Scientist: The target is the Factor H binding protein-like C-terminal domain-containing protein from Neisseria weixii, and the binder is a nanobody.
Target sequence: MVTAPGFKENLDAEDVSFDTVRGYATQNLPSGGKFNYVGEALSQDQTGRLNYTVDFAAKTGSGFISDIAGGISLNEGRIGAMSHTNPDNTSISGYGISSTAHSNNGLSSTYKLGFFGPEADEIVGVVTSDHGDVGFGGKKQ
Starting nanobody: QVQLVESGGGLVQPGRSLRLSCAASGYTISTDVTAWYRQAPGKQRELVASIFSSGIILYADSVKGRFTISRDNGKNTVYLQMNSLKPEDTAVYYCNVRPRNYWGQGTQVTVSS

In silico complex, binder last:
Amino acid sequence: MVTAPGFKENLDAEDVSFDTVRGYATQNLPSGGKFNYVGEALSQDQTGRLNYTVDFAAKTGSGFISDIAGGISLNEGRIGAMSHTNPDNTSISGYGISSTAHSNNGLSSTYKLGFFGPEADEIVGVVTSDHGDVGFGGKKQ
Amino acid sequence: QVQLVESGGGLVQPGRSLRLSCAASGYTISTDVTAWYRQAPGKQRELVASIFSSGIILYADSVKGRFTISRDNGKNTVYLQMNSLKPEDTAVYYCNVRPRNYWGQGTQVTVSS
Repeated sequence: MVTAPGFKENLDAEDVSFDTVRGYATQNLPSGGKFNYVGEALSQDQTGRLNYTVDFAAKTGSGFISDIAGGISLNEGRIGAMSHTNPDNTSISGYGISSTAHSNNGLSSTYKLGFFGPEADEIVGVVTSDHGDVGFGGKKQ
Repeated sequence: QVQLVESGGGLVQPGRSLRLSCAASGYTISTDVTAWYRQAPGKQRELVASIFSSGIILYADSVKGRFTISRDNGKNTVYLQMNSLKPEDTAVYYCNVRPRNYWGQGTQVTVSS
């Protein structure tokens, strides 16, 4: 039985990708507190706003990106160790969150983010999907 | 007042390099997300590269490995080094900063033999 494939080639997908991380990765996270991070999200052709909340006592975070893909929910994830190797084989390690995401347009995806600055002053991350990536960053309020 | 001034565009042959500059005044560029966009005639403006305040960088797939974005906080300037230029890179290149949402006037890059 061959169903009509749900396969769609998104010829504009993958125009923006997260491949290089430079910055001061947070080495010592706050021991507690619940903080909001607010900032920007960018895709190939849309811009949006990031709102992300991290509870350092519970070691969890979740958030939302508005105005891209009808809105993207960044589902709850747990803080853990995270590393990234750049294309030039340099790497950074620190702390981050990864989890699932979904858009109001119905696309299921994943996201990951890292904490940057001496007091987790900033987060930067990416939503990865078959329809292209959305880069985002926000500053602790 | 906030001002962004792009420079460094020009006419070059395929395979050559150009370096674009986006010089900011009236605010500190390191506190914002700075992005390079380009717009070819008859096309929508598209993201080329971005650098976040933390220094995290994103590239469009079409320029990965050829273009490099960087920031010099002392000069309050973001750069786009464009190597191995192709005719399809021909466009007006704009820098944009967020959340302030200021745009420069653009600089023309033309790649043709």

Colleague: The structures here are computed, and each effect is a structure prediction model's judgement of the interface, with no experiment behind it.

Scientist: Take I57A/Y59W, counting residues sequentially along each chain. Both positions are in CDR2 of the nanobody, and both make backbone-to-backbone hydrogen bonds: Ile57 with the target's Thr20, Tyr59 with its Ser17. How does the pair fare?

Colleague: The modelled interface improves greatly, so this version becomes the baseline. The nanobody settles into a shifted pose in which both backbone bonds are gone. Ala57 only grazes Pro5 and Lys8 of the target, while Trp59 lies against Lys8. Elsewhere, the binder's Glu46 gains a hydrogen bond to Gln44, Leu47 packs against Leu42, and Ser54 pairs backbone to backbone with Gly23. The gain probably comes from the new pose as a whole, and the two substitutions can't be credited separately.

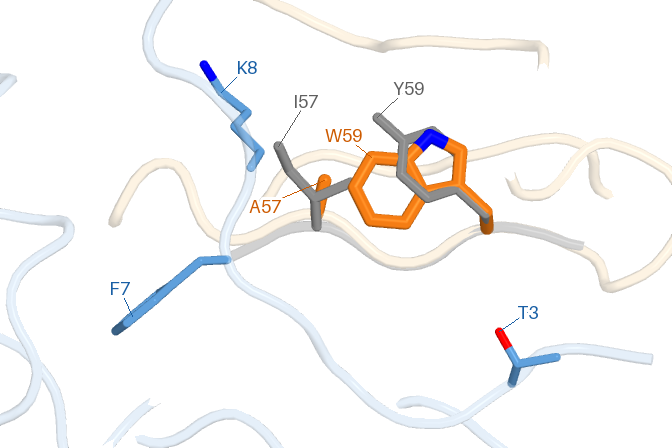
Close-up of I57A/Y59W, with the old binder laid onto the new pose: old side chains gray, new ones orange, and target residues Thr3, Phe7 and Lys8 blue. The close-ups each come from a single predicted structure, whose polar contacts are dashed; only those that persist from model to model count as bonds in the text.

Scientist: On that baseline, consider V33K/F52D. Val33, in CDR1, rests against the target's Glu40. Phe52, in CDR2, packs against Val124, Phe136 and Gly137.

Colleague: This round is strongly disfavored by the calculation, and the baseline stands. The model finds no placement it trusts, so there are no new contacts to read. A likely factor is that Asp52 puts a charge where an aromatic ring met nonpolar residues, but Lys33 arrived with it and may share the blame.

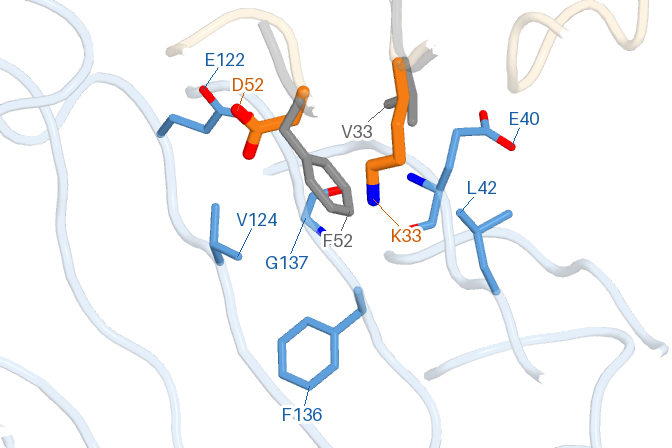
Close-up of V33K/F52D, with the variant laid onto the earlier design's pose, near target residues Glu40, Glu122, Val124 and Phe136.

Scientist: How about S54A/L58V, both in CDR2? Ser54 hydrogen-bonds to Glu122 through both its backbone and its side chain, and its backbone also pairs with Gly23. Leu58 packs against Val2, Pro5 and Gly135.

Colleague: It is a poorer predicted binder, by a clear margin, and isn't carried forward. Ala54 keeps only the backbone bond to Glu122, and Val58 touches only Gly135. Alanine has no hydroxyl to offer Glu122 and valine is shorter than leucine, so either loss could contribute.

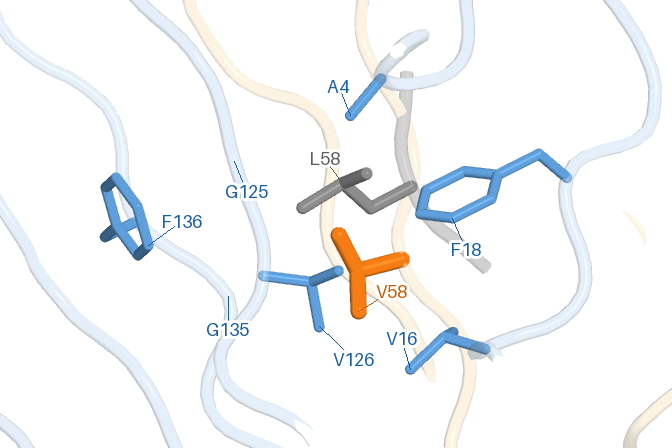
Close-up of L58V beside target residues Val16, Phe18, Val126 and Gly135.

Scientist: R98E reverses a charge in CDR3. Arg98 forms a salt bridge with the target's Glu40, packs against Glu40 and Thr47, and hydrogen-bonds to Thr47.

Colleague: The modelled interface deteriorates sharply, so Arg98 stays. No reliable pose emerges. The natural inference is repulsion: Glu98 would bring a negative charge to a site where Glu40 is already negative.

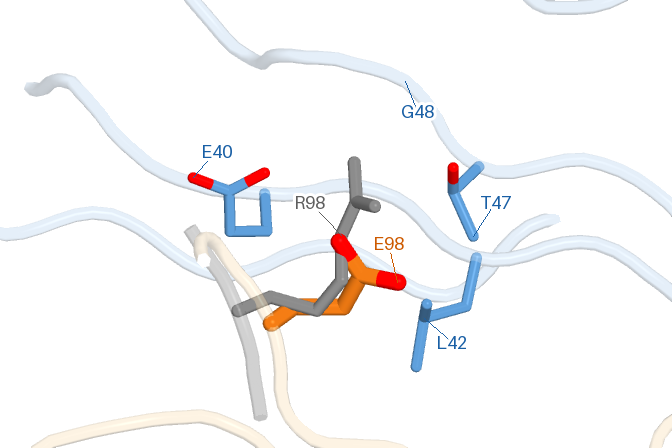
Close-up of R98E near target residues Glu40, Leu42, Thr47 and Gly48.

Scientist: L58I, by itself, keeps the side chain nonpolar and the same size. Leu58 still has Val2, Pro5 and Gly135 as its partners.

Colleague: Even so, it is plainly disfavored, and the baseline keeps Leu58. Ile58 holds on to Val2 and Gly135 but loses Pro5, in a slightly different pose. Isoleucine branches closer to the backbone than leucine does, which may cost it that reach.

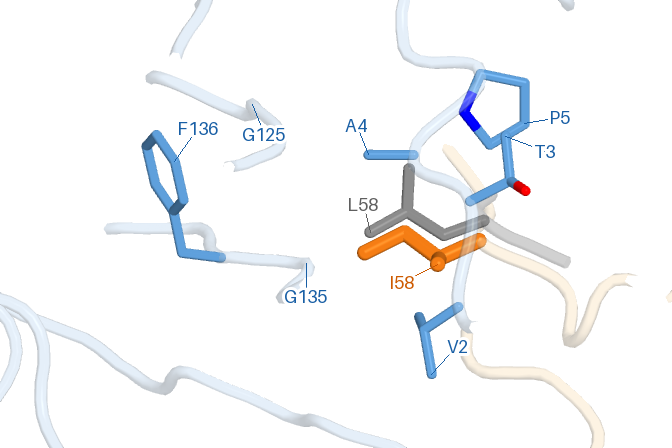
Close-up of L58I beside target residues Val2, Pro5, Gly135 and Phe136.

Scientist: Then A57L/L58F, which adds bulk at two neighboring CDR2 positions. Ala57 merely brushes Pro5 and Lys8, and Leu58 has the contacts just described.

Colleague: This is a far poorer predicted binder, and it is dropped. Phe58 does find partners in Phe18, Val124 and Gly135, while Leu57 finds no lasting one. Around them, Thr31 loses its backbone hydrogen bond to Lys139, Phe52 its packing on Val124, and Ser54 its pairing with Gly23. The added bulk may push the loop out of place, though which residue does more harm is unresolved.

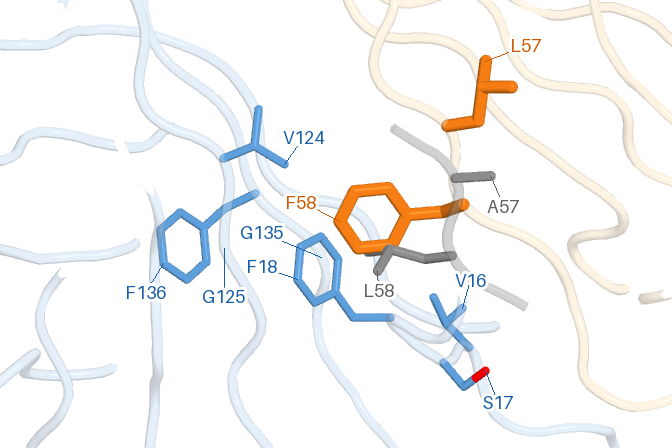
Close-up of A57L/L58F near target residues Phe18, Val124, Gly135 and Phe136.

Scientist: L58F/R98N brings phenylalanine to position 58 again, now with a neutral residue in place of Arg98. The old partners are Val2, Pro5 and Gly135 for Leu58, and Glu40 and Thr47 for Arg98.

Colleague: The calculation disfavors it heavily, and the baseline is unchanged. The model can't place this variant with confidence. Asparagine is uncharged and can't form the salt bridge with Glu40, a plausible part of the loss, but Phe58 is there too.

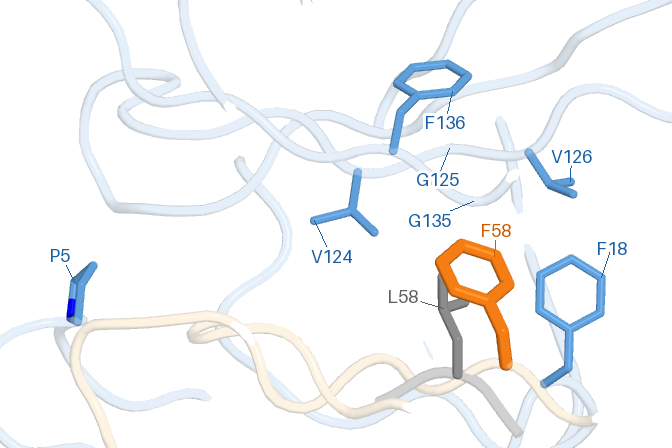
Close-up of L58F near target residues Pro5, Phe18, Val124 and Gly135.

Scientist: And A57T/L58Y? It starts from the same light touch at Ala57 and the same nonpolar contacts at Leu58.

Colleague: The modelled interface again deteriorates by a wide margin, and neither substitution is kept. With no dependable pose, the contacts explain nothing. Both new side chains are larger and carry a hydroxyl, which may suit this close, largely nonpolar spot badly.

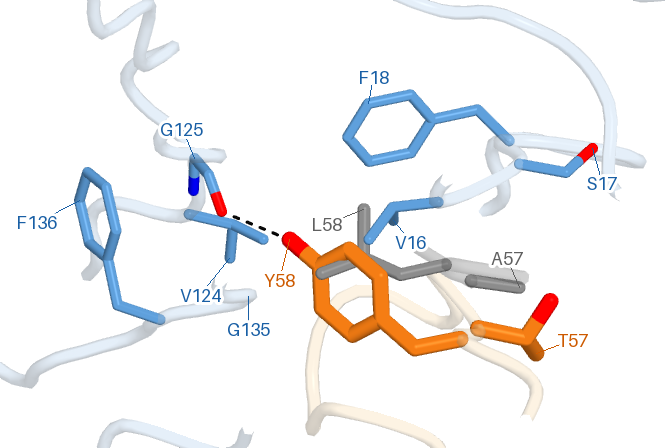
Close-up of A57T/L58Y near target residues Phe18, Val124, Gly135 and Phe136.

Scientist: S54T keeps the hydroxyl and adds a methyl group. Ser54 has its backbone pairing with Gly23, plus backbone and side-chain hydrogen bonds to Glu122.

Colleague: Small as it is, the substitution yields a much poorer predicted binder, so serine remains. Thr54 still packs against Glu122, but all those hydrogen bonds disappear. Phe52 also lets go of Val124, and Asp61 loses a backbone pairing with Met1. The extra methyl probably doesn't fit where serine does.

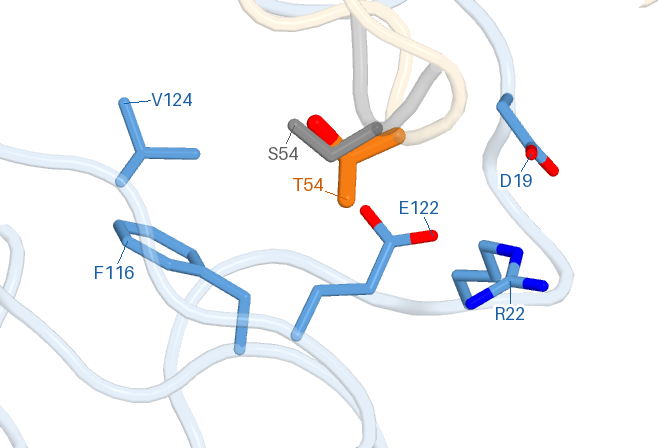
Close-up of S54T near target residues Asp19, Arg22, Glu122 and Val124.

Scientist: T31S/I56V trims both side chains slightly. Thr31, in CDR1, makes a backbone hydrogen bond to Lys139. Ile56, in CDR2, packs against Gly23, Phe116 and Val124.

Colleague: The calculation sees essentially no difference, so the baseline is retained. Ser31 only skims Lys139, and Val56 keeps Phe116 and Val124 but not Gly23. Ser54 loses its pairing with Gly23 as well, while Ser53 now packs against Lys139. Both replacements stay close to the originals in size and polarity, which probably explains the tolerance.

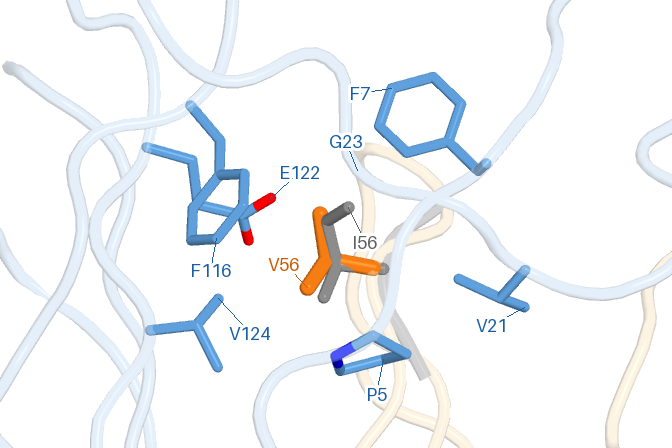
Close-up of I56V beside target residues Val21, Gly23, Phe116 and Val124.

Scientist: P99R is in CDR3, beside Arg98. Pro99 has only light contact with Glu40 and Arg49.

Colleague: It is very strongly disfavored, and Pro99 stays. The predicted pose falls apart. Arg99 might have been drawn to Glu40, but it would also bring a positive charge near Arg49, and that may be part of the problem.

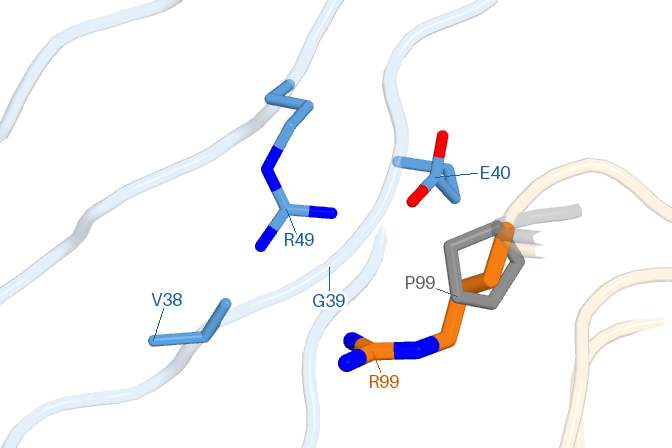
Close-up of P99R, with the variant laid onto the earlier design's pose, near target residues Val38, Gly39, Glu40 and Arg49.

Scientist: F52Y adds one hydroxyl to the ring that packs against Val124, Phe136 and Gly137.

Colleague: The modelled interface improves greatly, and Tyr52 joins the baseline. It keeps all three of those contacts. Nearby, Ser53 gains a backbone hydrogen bond to Glu122 and another hydrogen bond to Lys139, while Ser54 and Asp61 give up their pairings with Gly23 and Met1. Tyrosine retains the aromatic surface and adds some polarity, which may suit an edge where nonpolar and charged residues meet. The contacts don't fully account for so large a gain.

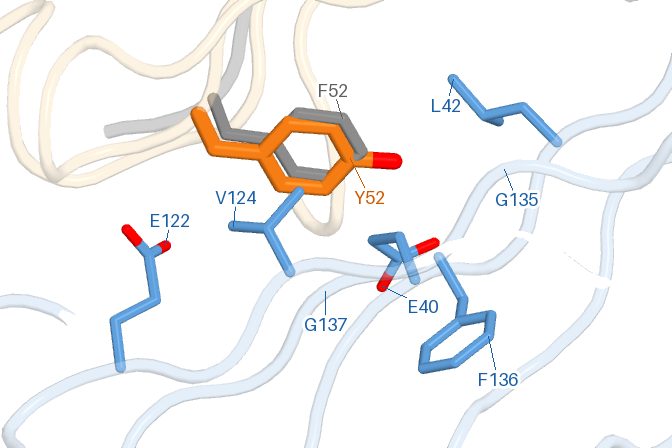
Close-up of F52Y near target residues Glu122, Val124, Phe136 and Gly137.

Scientist: With Tyr52 in place, P99E puts the opposite charge at position 99, where proline still lightly touches Glu40 and Arg49.

Colleague: This is a far poorer predicted binder and goes no further, even though Glu99 forms a salt bridge with the target's Lys139. Ser53 exchanges its hydrogen bond to Lys139 for one to Glu122, and Leu47 loses its packing on Gln44. With Glu40 and Arg49 both close by, either charge at position 99 meets a like one, which may be why neither works.

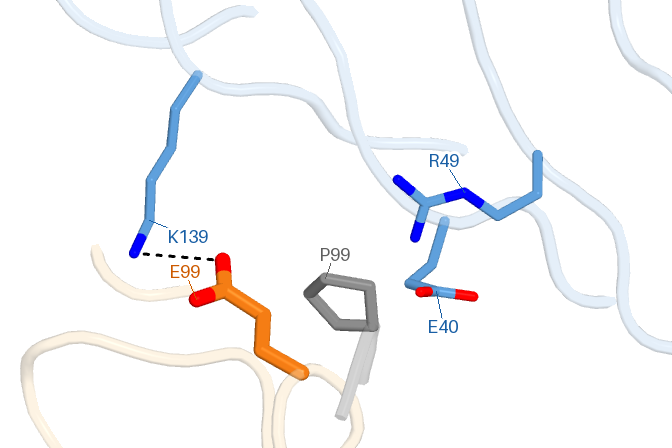
Close-up of P99E near target residues Glu40, Arg49 and Lys139.

Scientist: A35W is a large jump in size. Ala35, in CDR1, just reaches the target's Leu42.

Colleague: The calculation disfavors it by a wide margin, and alanine is kept. No trustworthy pose results. Tryptophan is probably too big for the space that alanine occupies.

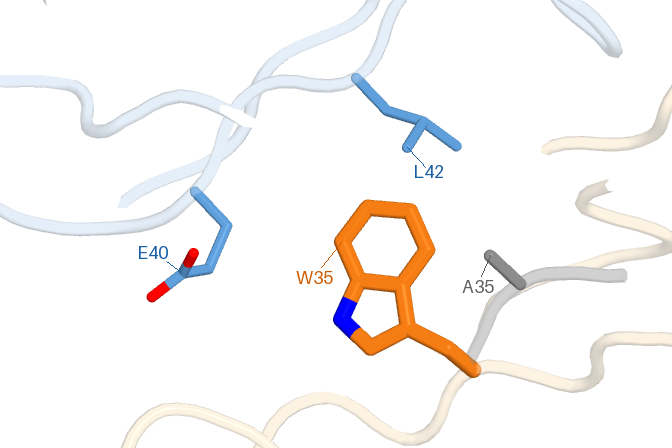
Close-up of A35W near target residues Glu40 and Leu42.

Scientist: S50R/L58K introduces two positive charges in CDR2. Ser50 scarcely meets Leu42, and in the current baseline Leu58 packs against Val124, Val126 and Gly135.

Colleague: The modelled interface deteriorates severely, and the baseline holds. The model loses its grip on the pose. Lys58 would set a charge among nonpolar residues, a likely cost, but Arg50 can't be cleared.

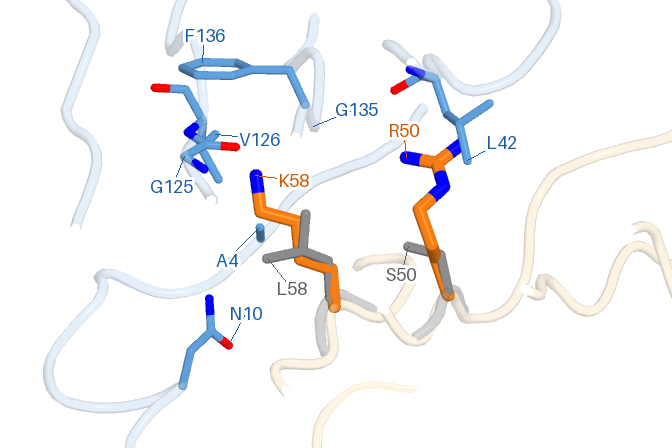
Close-up of S50R/L58K, with the variant laid onto the earlier design's pose, near target residues Leu42, Val126, Gly135 and Phe136.

Scientist: L58I/W59Y returns to isoleucine at 58 and restores the original tyrosine at 59. Leu58 touches Val124, Val126 and Gly135, and Trp59 barely meets Asn10 and Glu14.

Colleague: This one is a clearly better predicted binder and becomes the new baseline. Ile58 keeps all three of leucine's contacts, Tyr59 has no steady partner, and Ser53 loses its hydrogen bond to Lys139. The contacts don't explain the gain. Isoleucine alone was unfavorable earlier, so its value may depend on the pose or on residue 59.

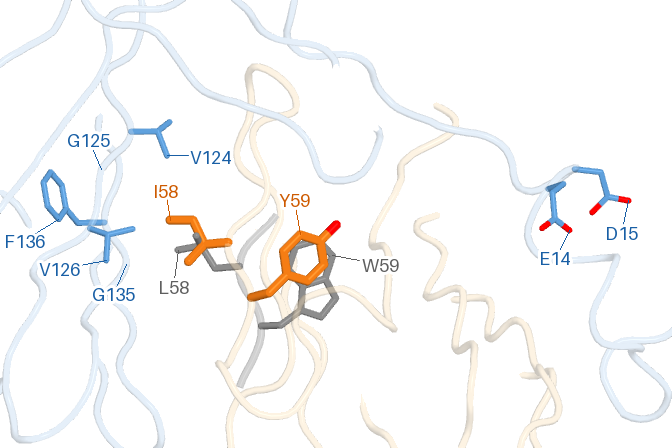
Close-up of L58I/W59Y near target residues Glu14, Asp15, Val124 and Gly135.

Scientist: So which design is the overall best?

Colleague: That last one. It differs from the starting nanobody by F52Y/I57A/L58I, and it is predicted to be a far better binder than the start, with a confidently modelled interface.
Final design: QVQLVESGGGLVQPGRSLRLSCAASGYTISTDVTAWYRQAPGKQRELVASIYSSGIAIYADSVKGRFTISRDNGKNTVYLQMNSLKPEDTAVYYCNVRPRNYWGQGTQVTVSS

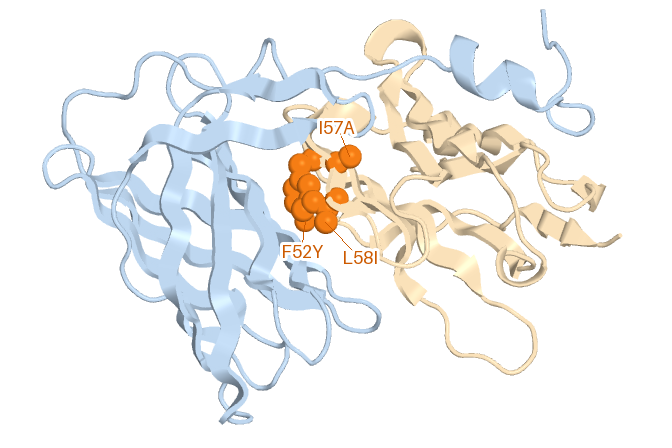
The whole final complex, with the target pale blue, the binder pale orange, and the side chains that differ from the start as orange spheres.

Scientist: What does this target want from a binder?

Colleague: The predictions favor a positive charge at one end and a snug, mostly nonpolar CDR2 at the other. Arg98 answers Glu40 and Thr47. Glutamate there fails alone, and asparagine fails alongside L58F.

Position 52 wants an aromatic side chain against Val124, Phe136 and Gly137, with tyrosine preferred to phenylalanine. Position 58 wants a mid-sized aliphatic one against Val124, Val126 and Gly135. Leucine or isoleucine can serve, depending on context, while valine, aromatic residues and lysine all appear in losing combinations. Position 56 accepts isoleucine or probably valine, facing Phe116 and Val124.

Serine is the best choice seen at 54, where it hydrogen-bonds to Glu122. Threonine is costly by itself, and alanine comes out worse in a pair.

The predictions also favor keeping Pro99 and Ala35, since charge at the first and bulk at the second are each harmful alone. Small Ala57 looks sensible, but every test there involved a second substitution, so that advice is tentative. The same doubt covers avoiding lysine at 33 or arginine at 50, and the choice between tyrosine and tryptophan at 59.

The broad lesson is to match Glu40 with positive charge, keep charges out of the nonpolar patch around Val124, and add bulk sparingly. A new contact, even a salt bridge, doesn't guarantee a better predicted interface.